Q: What is the target?

A: It is an archaeal protein of the DUF424 family, or possibly one domain of it. The binder is a nanobody, with residues numbered sequentially along each chain rather than by an antibody scheme.

Q: The target sequence is: MYVKFHIKGDRTVVAICDKDLIGKTLEDKKQCIEITERFYKGEKKTEKEVAVILQEATNINIIGKKSIALAIKQGVLDKEAVRKIKRIPHAQIYEGN

The starting nanobody is: QVQLQESGGGLVQAGGSLRLSCAASGNLSNLYLMGWYRQAPGKERELVAGIYSDGNTIYADSVKGRFTISRDNAKNTVYLQMNSLKPEDTAVYYCAVMIRTPNFPGLYNIYWGQGTQVTVSS

The two are predicted to dock like this:
Amino acid sequence: MYVKFHIKGDRTVVAICDKDLIGKTLEDKKQCIEITERFYKGEKKTEKEVAVILQEATNINIIGKKSIALAIKQGVLDKEAVRKIKRIPHAQIYEGN
Amino acid sequence: QVQLQESGGGLVQAGGSLRLSCAASGNLSNLYLMGWYRQAPGKERELVAGIYSDGNTIYADSVKGRFTISRDNAKNTVYLQMNSLKPEDTAVYYCAVMIRTPNFPGLYNIYWGQGTQVTVSS
């Protein structure tokens, strides 16, 4: 999984993405998502490393089957909050796990 | 909310021209793309032409050199000049806008017009 930290003022946004999604654009009738290197291609992290980040981070943009499954397993994301575009799950996680 | 009003469709003979317009209103402060898609009977809706907020354009290969997209920023209106029309261009043409979501970079909401019929007879 890729993890990239983005600092905007006093806040940090964490981008988490499955490796194979980098550079793809997904579109359906309601939405389009561009999975850009600039926002999503951070450092490669193991599942164990990402699990720690998921417990600590307060604002997360997350996309991909593997990344979303891990967030649900960690208890930081409810299955009902997951959205899909072209069968690829994505979510935004705010503090207040 | 974004509202879109298309106009300019109709019936035209092959080799002819049409000009579509689309006026956008509502909250456009996060506009990413304005453009046209089309949908022929039994086919999926496809992108025809678009103009990004920075002024760059994109065209489907099937319309390059024949169609030109332009924008009047003061009116929030885009135009599609369709020249050298072919029967294969027959479709319902939909104006579309893509609006950035402020908290999810790379995710866009898509808003659609009602559609305007373009029919090209041989």

Where do they meet?

A: Mainly along the target's strand from Q31 to E34, which pairs with the binder's CDR3 loop through backbone hydrogen bonds. The site also includes target E27 to K30, helical F39, and the strand residues N61, H90 and Q92. All structures and binding effects here are computed, so experiments might show something different.

Q: The starting design is the template, and stays so until a mutant outdoes it. Binder M98, in CDR3, rests against target C32. What does M98I do?

A: It is predicted to be very harmful. No reliable binding pose emerges, so there are no new contacts to inspect. Isoleucine branches next to the backbone and may fit poorly where flexible methionine lies against the strand.

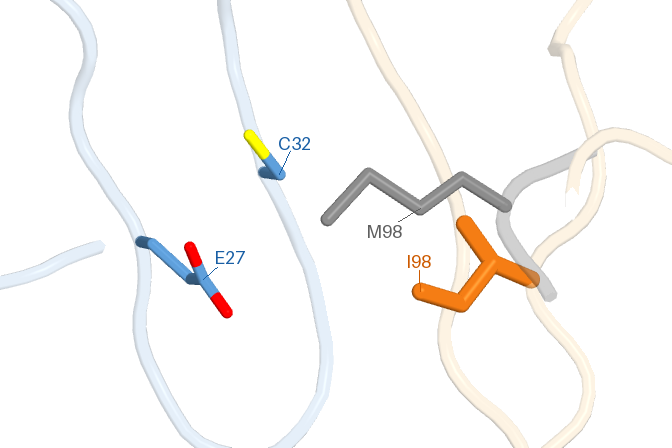
The binder's M98I replacement near target E27 and C32, with the old side chain gray, the new one orange and target residues blue. The close-ups each come from a single predicted structure, whose polar contacts are dashed; the description keeps to bonds found in a majority of the models.

Q: Binder Y108 pairs its backbone with target C32, lies against C32 and E34, and hydrogen-bonds to E34. What about Y108I?

A: Computed binding goes down sharply, and the nanobody cannot be placed with confidence. Isoleucine has neither the broad ring nor the hydroxyl, which probably costs it the hold on E34.

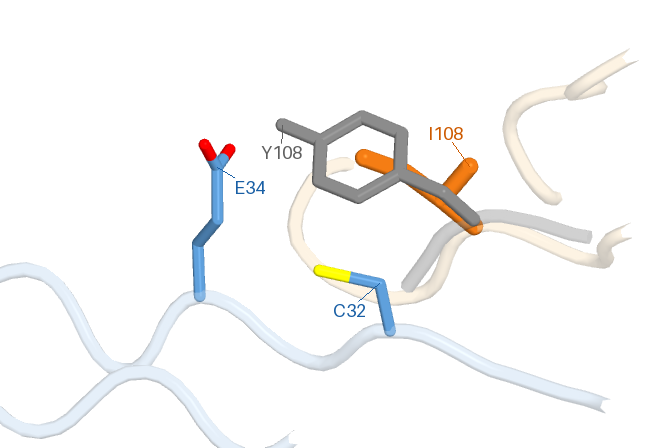
Binder Y108I, shown with target C32 and E34.

Q: Binder L107 sits among target Q31, I33 and H90. How does L107W fare?

A: It brings a large predicted loss, again with an uncertain pose. Tryptophan may simply be too big for the space between those residues.

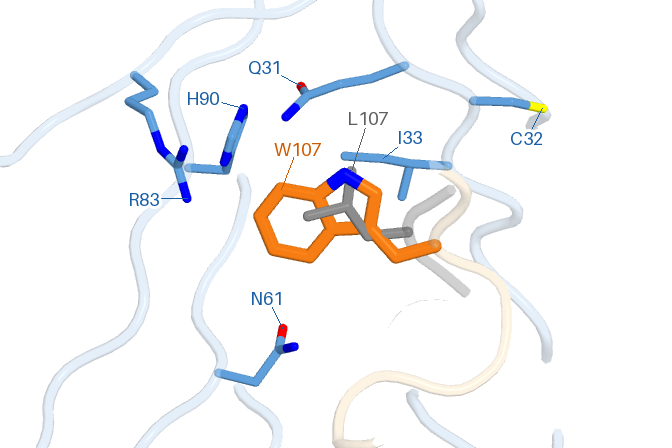
Binder L107W amid target Q31, C32, I33, N61, R83 and H90.

Q: Binder I110 contacts target E27, K30 and Q31, and shares a backbone hydrogen bond with K30. What happens with I110T?

A: Predicted binding is greatly reduced, and no dependable complex forms. Although those neighbors are polar, their side chains have hydrocarbon stems, which isoleucine likely covers better than the smaller, more polar threonine.

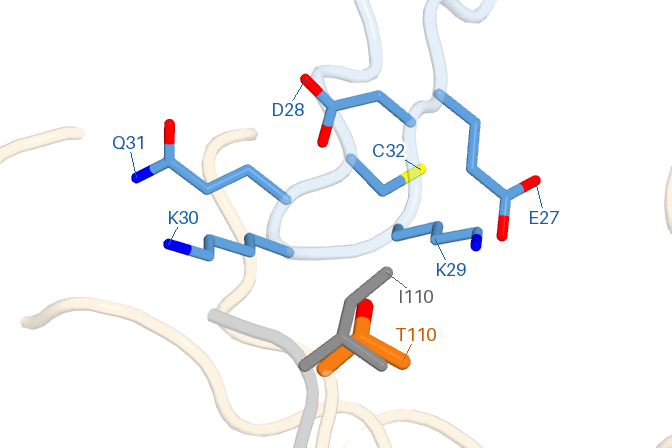
Binder I110T beside target residues E27 through C32.

Q: Take L107Q with Y108I, replacing the leucine by target Q31, I33 and H90 and the tyrosine by C32 and E34. What follows?

A: The pair is predicted to be very harmful, and leaves the pose unresolved. Y108I alone already does that, so glutamine at 107 cannot be judged separately, except that it offers no rescue.

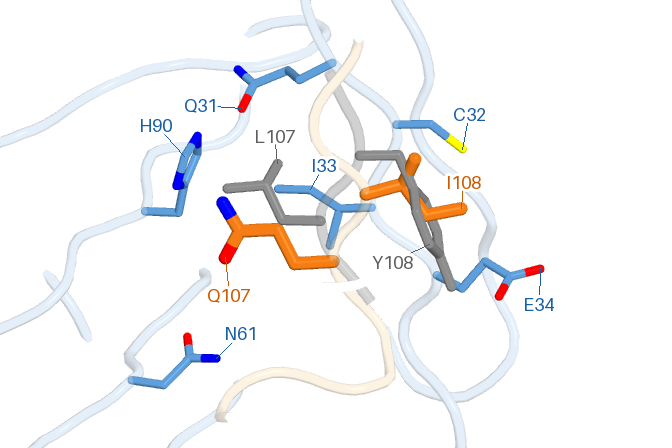
Binder L107Q and Y108I, with target Q31 through E34, N61 and H90.

Q: Binder G106 makes a backbone hydrogen bond with target E34. What is the effect of G106S?

A: Computed binding goes down. Serine keeps that bond and also touches and hydrogen-bonds to target Y40. However, binder N103 loses its bond to target N61, and binder L107 loses contact with H90. Even a small side chain seems to shift the loop, at a cost greater than the new bond repays.

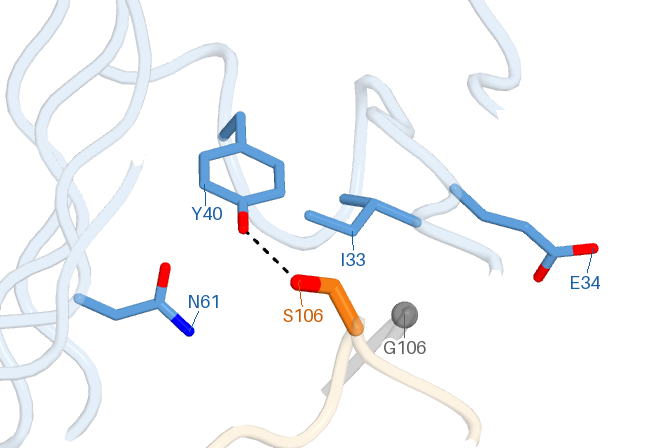
Binder G106S near target I33, E34, Y40 and N61.

Q: And G106I, at the same glycine that pairs with target E34?

A: The predicted loss is large, and no trustworthy pose remains. Serine's loss and isoleucine's larger one suggest that there is little room here, or that the loop needs glycine's backbone freedom.

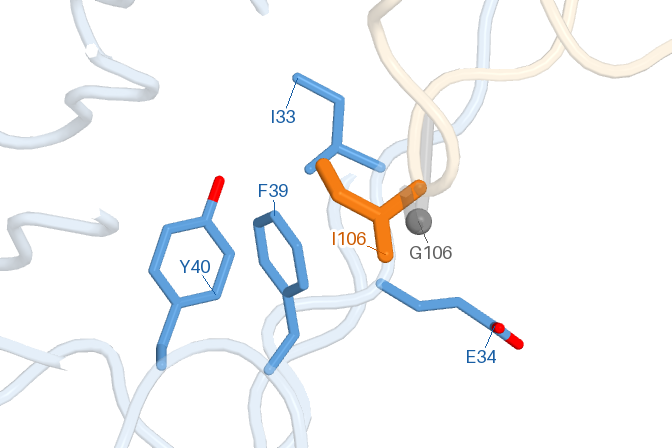
Binder G106I near target I33, E34, F39 and Y40.

Q: Binder N109 hydrogen-bonds to target Q31. What does N109F do?

A: Predicted binding is heavily reduced, with no clear placement of the nanobody. Phenylalanine's side chain cannot make that bond, and its bulk may crowd the paired strands.

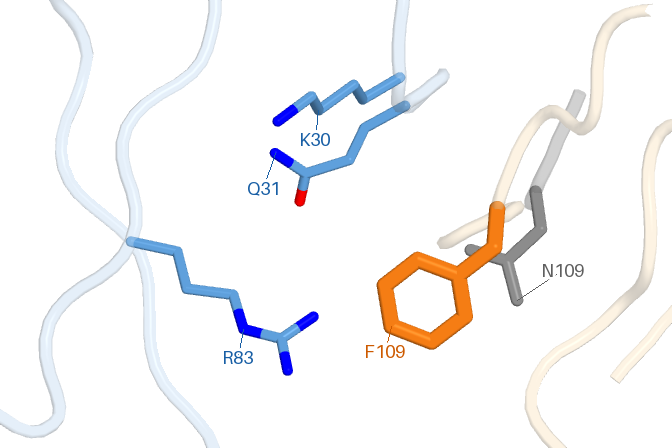
Binder N109F with target K30, Q31 and R83.

Q: Binder N103 has backbone-mediated hydrogen bonds to target N61 and Q92. How about N103M?

A: It is predicted to be harmless, though no better, so the template stays. Methionine keeps the Q92 bond, drops the N61 bond and leans on target Y94. The trade may be about even, and the asparagine side chain appears dispensable.

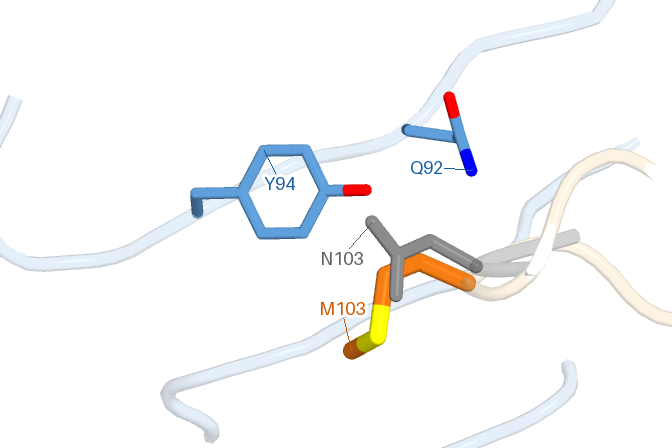
Binder N103M beside target Q92 and Y94.

Q: Binder F104 nestles against target I33 and N61. What comes of F104Y?

A: Predicted binding is improved, and this mutant becomes the template. Tyrosine still touches I33, now contacts target H90 and Q92, and hydrogen-bonds to H90, while binder N103 gives up its bond to N61. The added hydroxyl likely suits this partly polar patch, letting the ring keep its packing role and gain a polar partner.

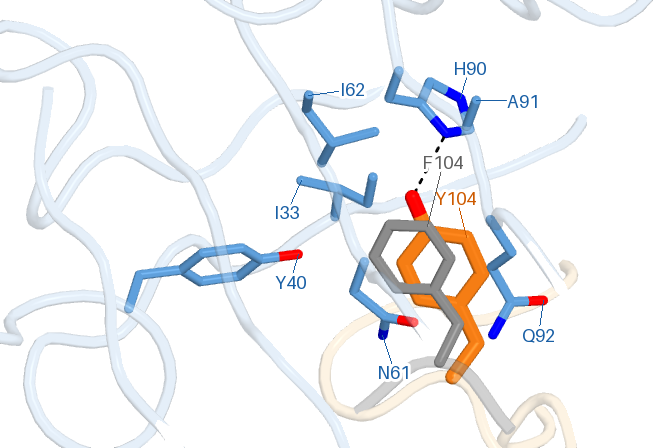
Binder F104Y among target I33, Y40, N61, I62, H90, A91 and Q92.

Q: On that template, consider S29F with M98K. Binder S29, in CDR1, has no consistent target contact, while M98 touches target C32. What is the result?

A: Computed binding goes down. F29 also makes no lasting contact, and K98 keeps C32 while forming a salt bridge with target E27. Binder Y37 no longer lies against E27, and binder Y104 trades I33 for target R83. The salt bridge may come at the price of disturbed packing, but the loss cannot be assigned to either replacement alone.

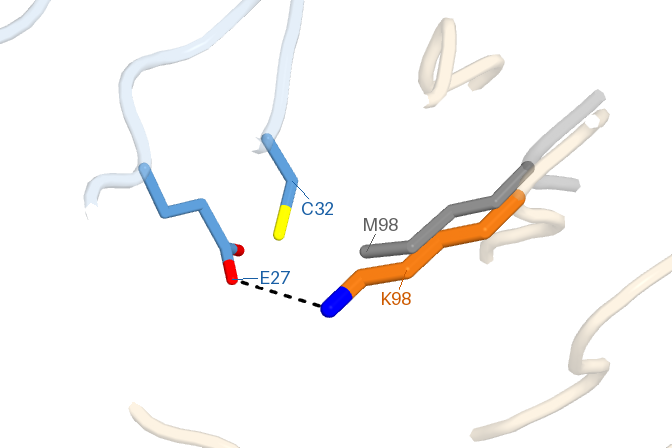
Binder M98K with target E27 and C32.

Q: Binder L33, also in CDR1, has no regular contact with the target. What about L33Y?

A: It is predicted to be harmful. Tyrosine does not engage the target either, yet binder Y37 loses both its hydrogen bond and its packing with target E27. A contact that binder I110 makes with C32 in this template goes too. The effect looks indirect, perhaps because the larger ring displaces neighbors within the nanobody.

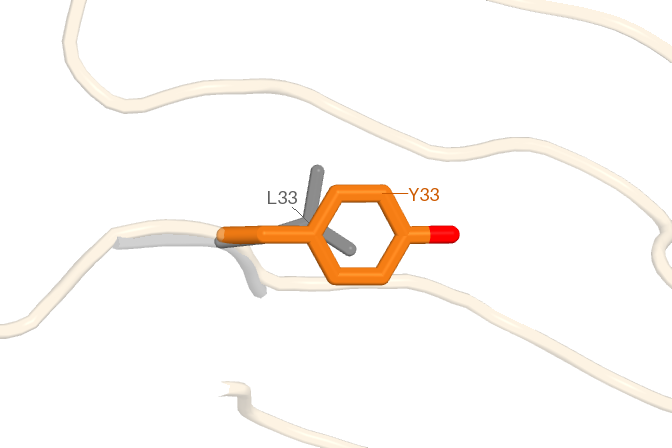
Binder L33Y, with no target residue near enough to be drawn.

Q: Binder R100 and T101 are in CDR3, and neither holds a contact with the target. How does R100E with T101V do?

A: There is a predicted gain, and both replacements enter the template alongside F104Y. E100 makes no lasting contact and V101 only grazes target Q31, while binder Y104 leaves I33 and binder I110 leaves C32. These contacts do not explain the gain. Loop shape or overall charge could be involved, and neither replacement can be credited alone.

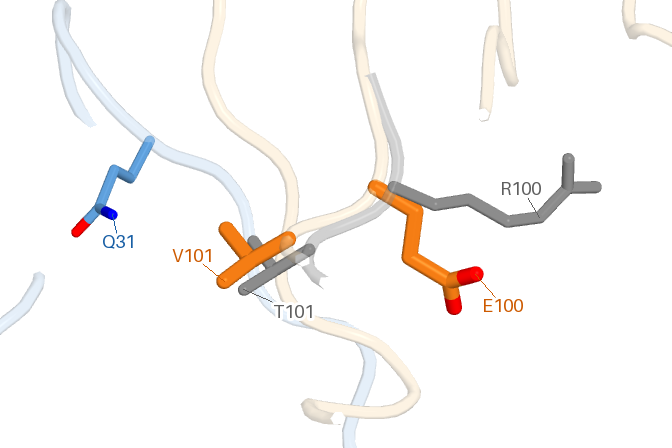
Binder T101V and R100E, shown with target Q31.

Q: Now take N103G with Y108S. Binder N103 bonds to target Q92 through the backbone, and Y108 engages C32 and E34. What happens?

A: Computed binding goes down steeply, and the nanobody adopts a different pose. G103 retains the Q92 bond, but S108 pairs its backbone with E34 instead of C32, and the tyrosine's side-chain contacts are gone. Losing the ring may let the pairing slip, though a more flexible loop from the glycine could contribute.

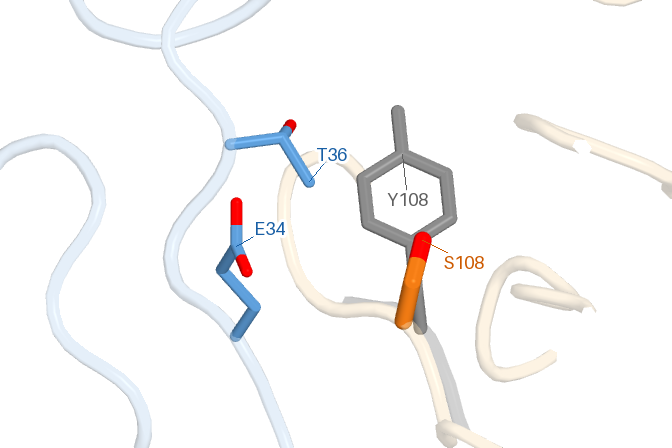
Binder Y108S near target E34 and T36, with the old binder superimposed on the new pose.

Q: What does Y108L do by itself, at that tyrosine against target C32 and E34?

A: It is predicted to be very harmful. Leucine preserves the backbone bond and the packing with C32, but loses both interactions with E34, and binder M98 also comes away from C32. Hydrophobic bulk alone seems insufficient, which points to the tyrosine's reach to E34.

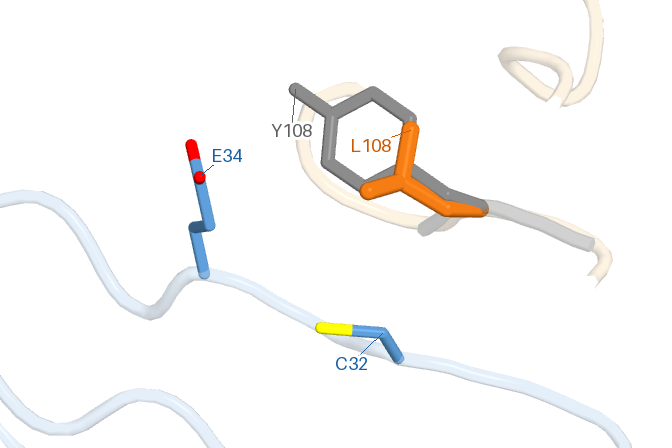
Binder Y108L next to target C32 and E34.

Q: And S29F with Y108S, replacing the binder serine that has no stable contact and the tyrosine on target C32 and E34?

A: Predicted binding is reduced, so the template stands. F29 finds no steady partner, and S108 keeps only the backbone bond to C32. The missing ring and hydroxyl are a likely cause, although S29F may play a part. The contacts do not explain why this loss is milder than with leucine.

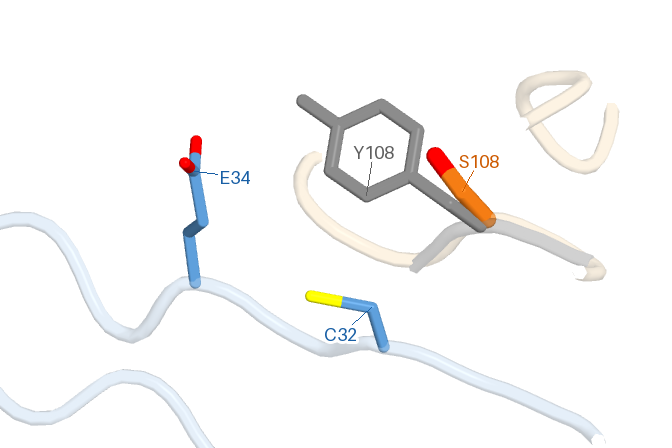
Binder Y108S alongside target C32 and E34.

Q: Which design comes out best overall?

A: The one carrying R100E, T101V and F104Y. Its predicted binding is greatly improved over the start, with moderate confidence in the modelled interface.

Its sequence is: QVQLQESGGGLVQAGGSLRLSCAASGNLSNLYLMGWYRQAPGKERELVAGIYSDGNTIYADSVKGRFTISRDNAKNTVYLQMNSLKPEDTAVYYCAVMIEVPNYPGLYNIYWGQGTQVTVSS

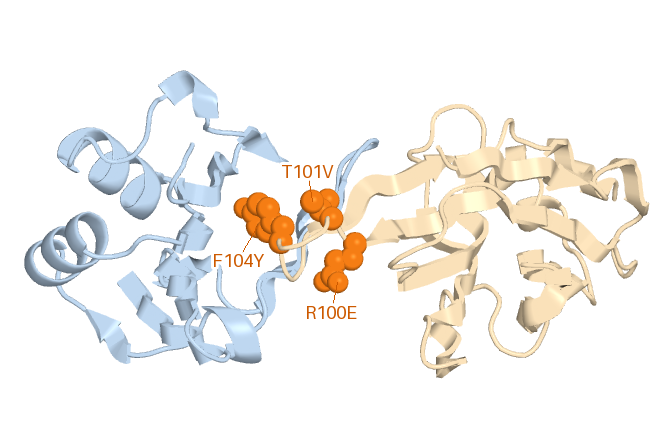
The whole final complex, with the target pale blue, the binder pale orange and the side chains that differ from the start as orange spheres.

Q: What does this target want from a binder?

A: The predictions favor a CDR3 that pairs with the target's backbone at K30, C32 and E34, through binder positions 110, 108 and 106. They favor glycine at 106, a medium-sized hydrophobic leucine at 107, tyrosine at 108 to reach target E34, asparagine at 109 to bond with Q31, and isoleucine at 110. Flexible methionine suits 98 beside target C32, and tyrosine suits 104, where it can bond to H90. Binder Y32, Y37, P105 and W112 add contacts, but no mutant tests them.

Position 103 tolerates methionine, and E100 with V101 is favored as a pair. The predictions argue against a side chain at 106, large rings at 33, 107 or 109, isoleucine at 98, threonine at 110, and giving up the tyrosine at 108. A new hydrogen bond or salt bridge does not ensure better computed binding when neighboring contacts are lost with it.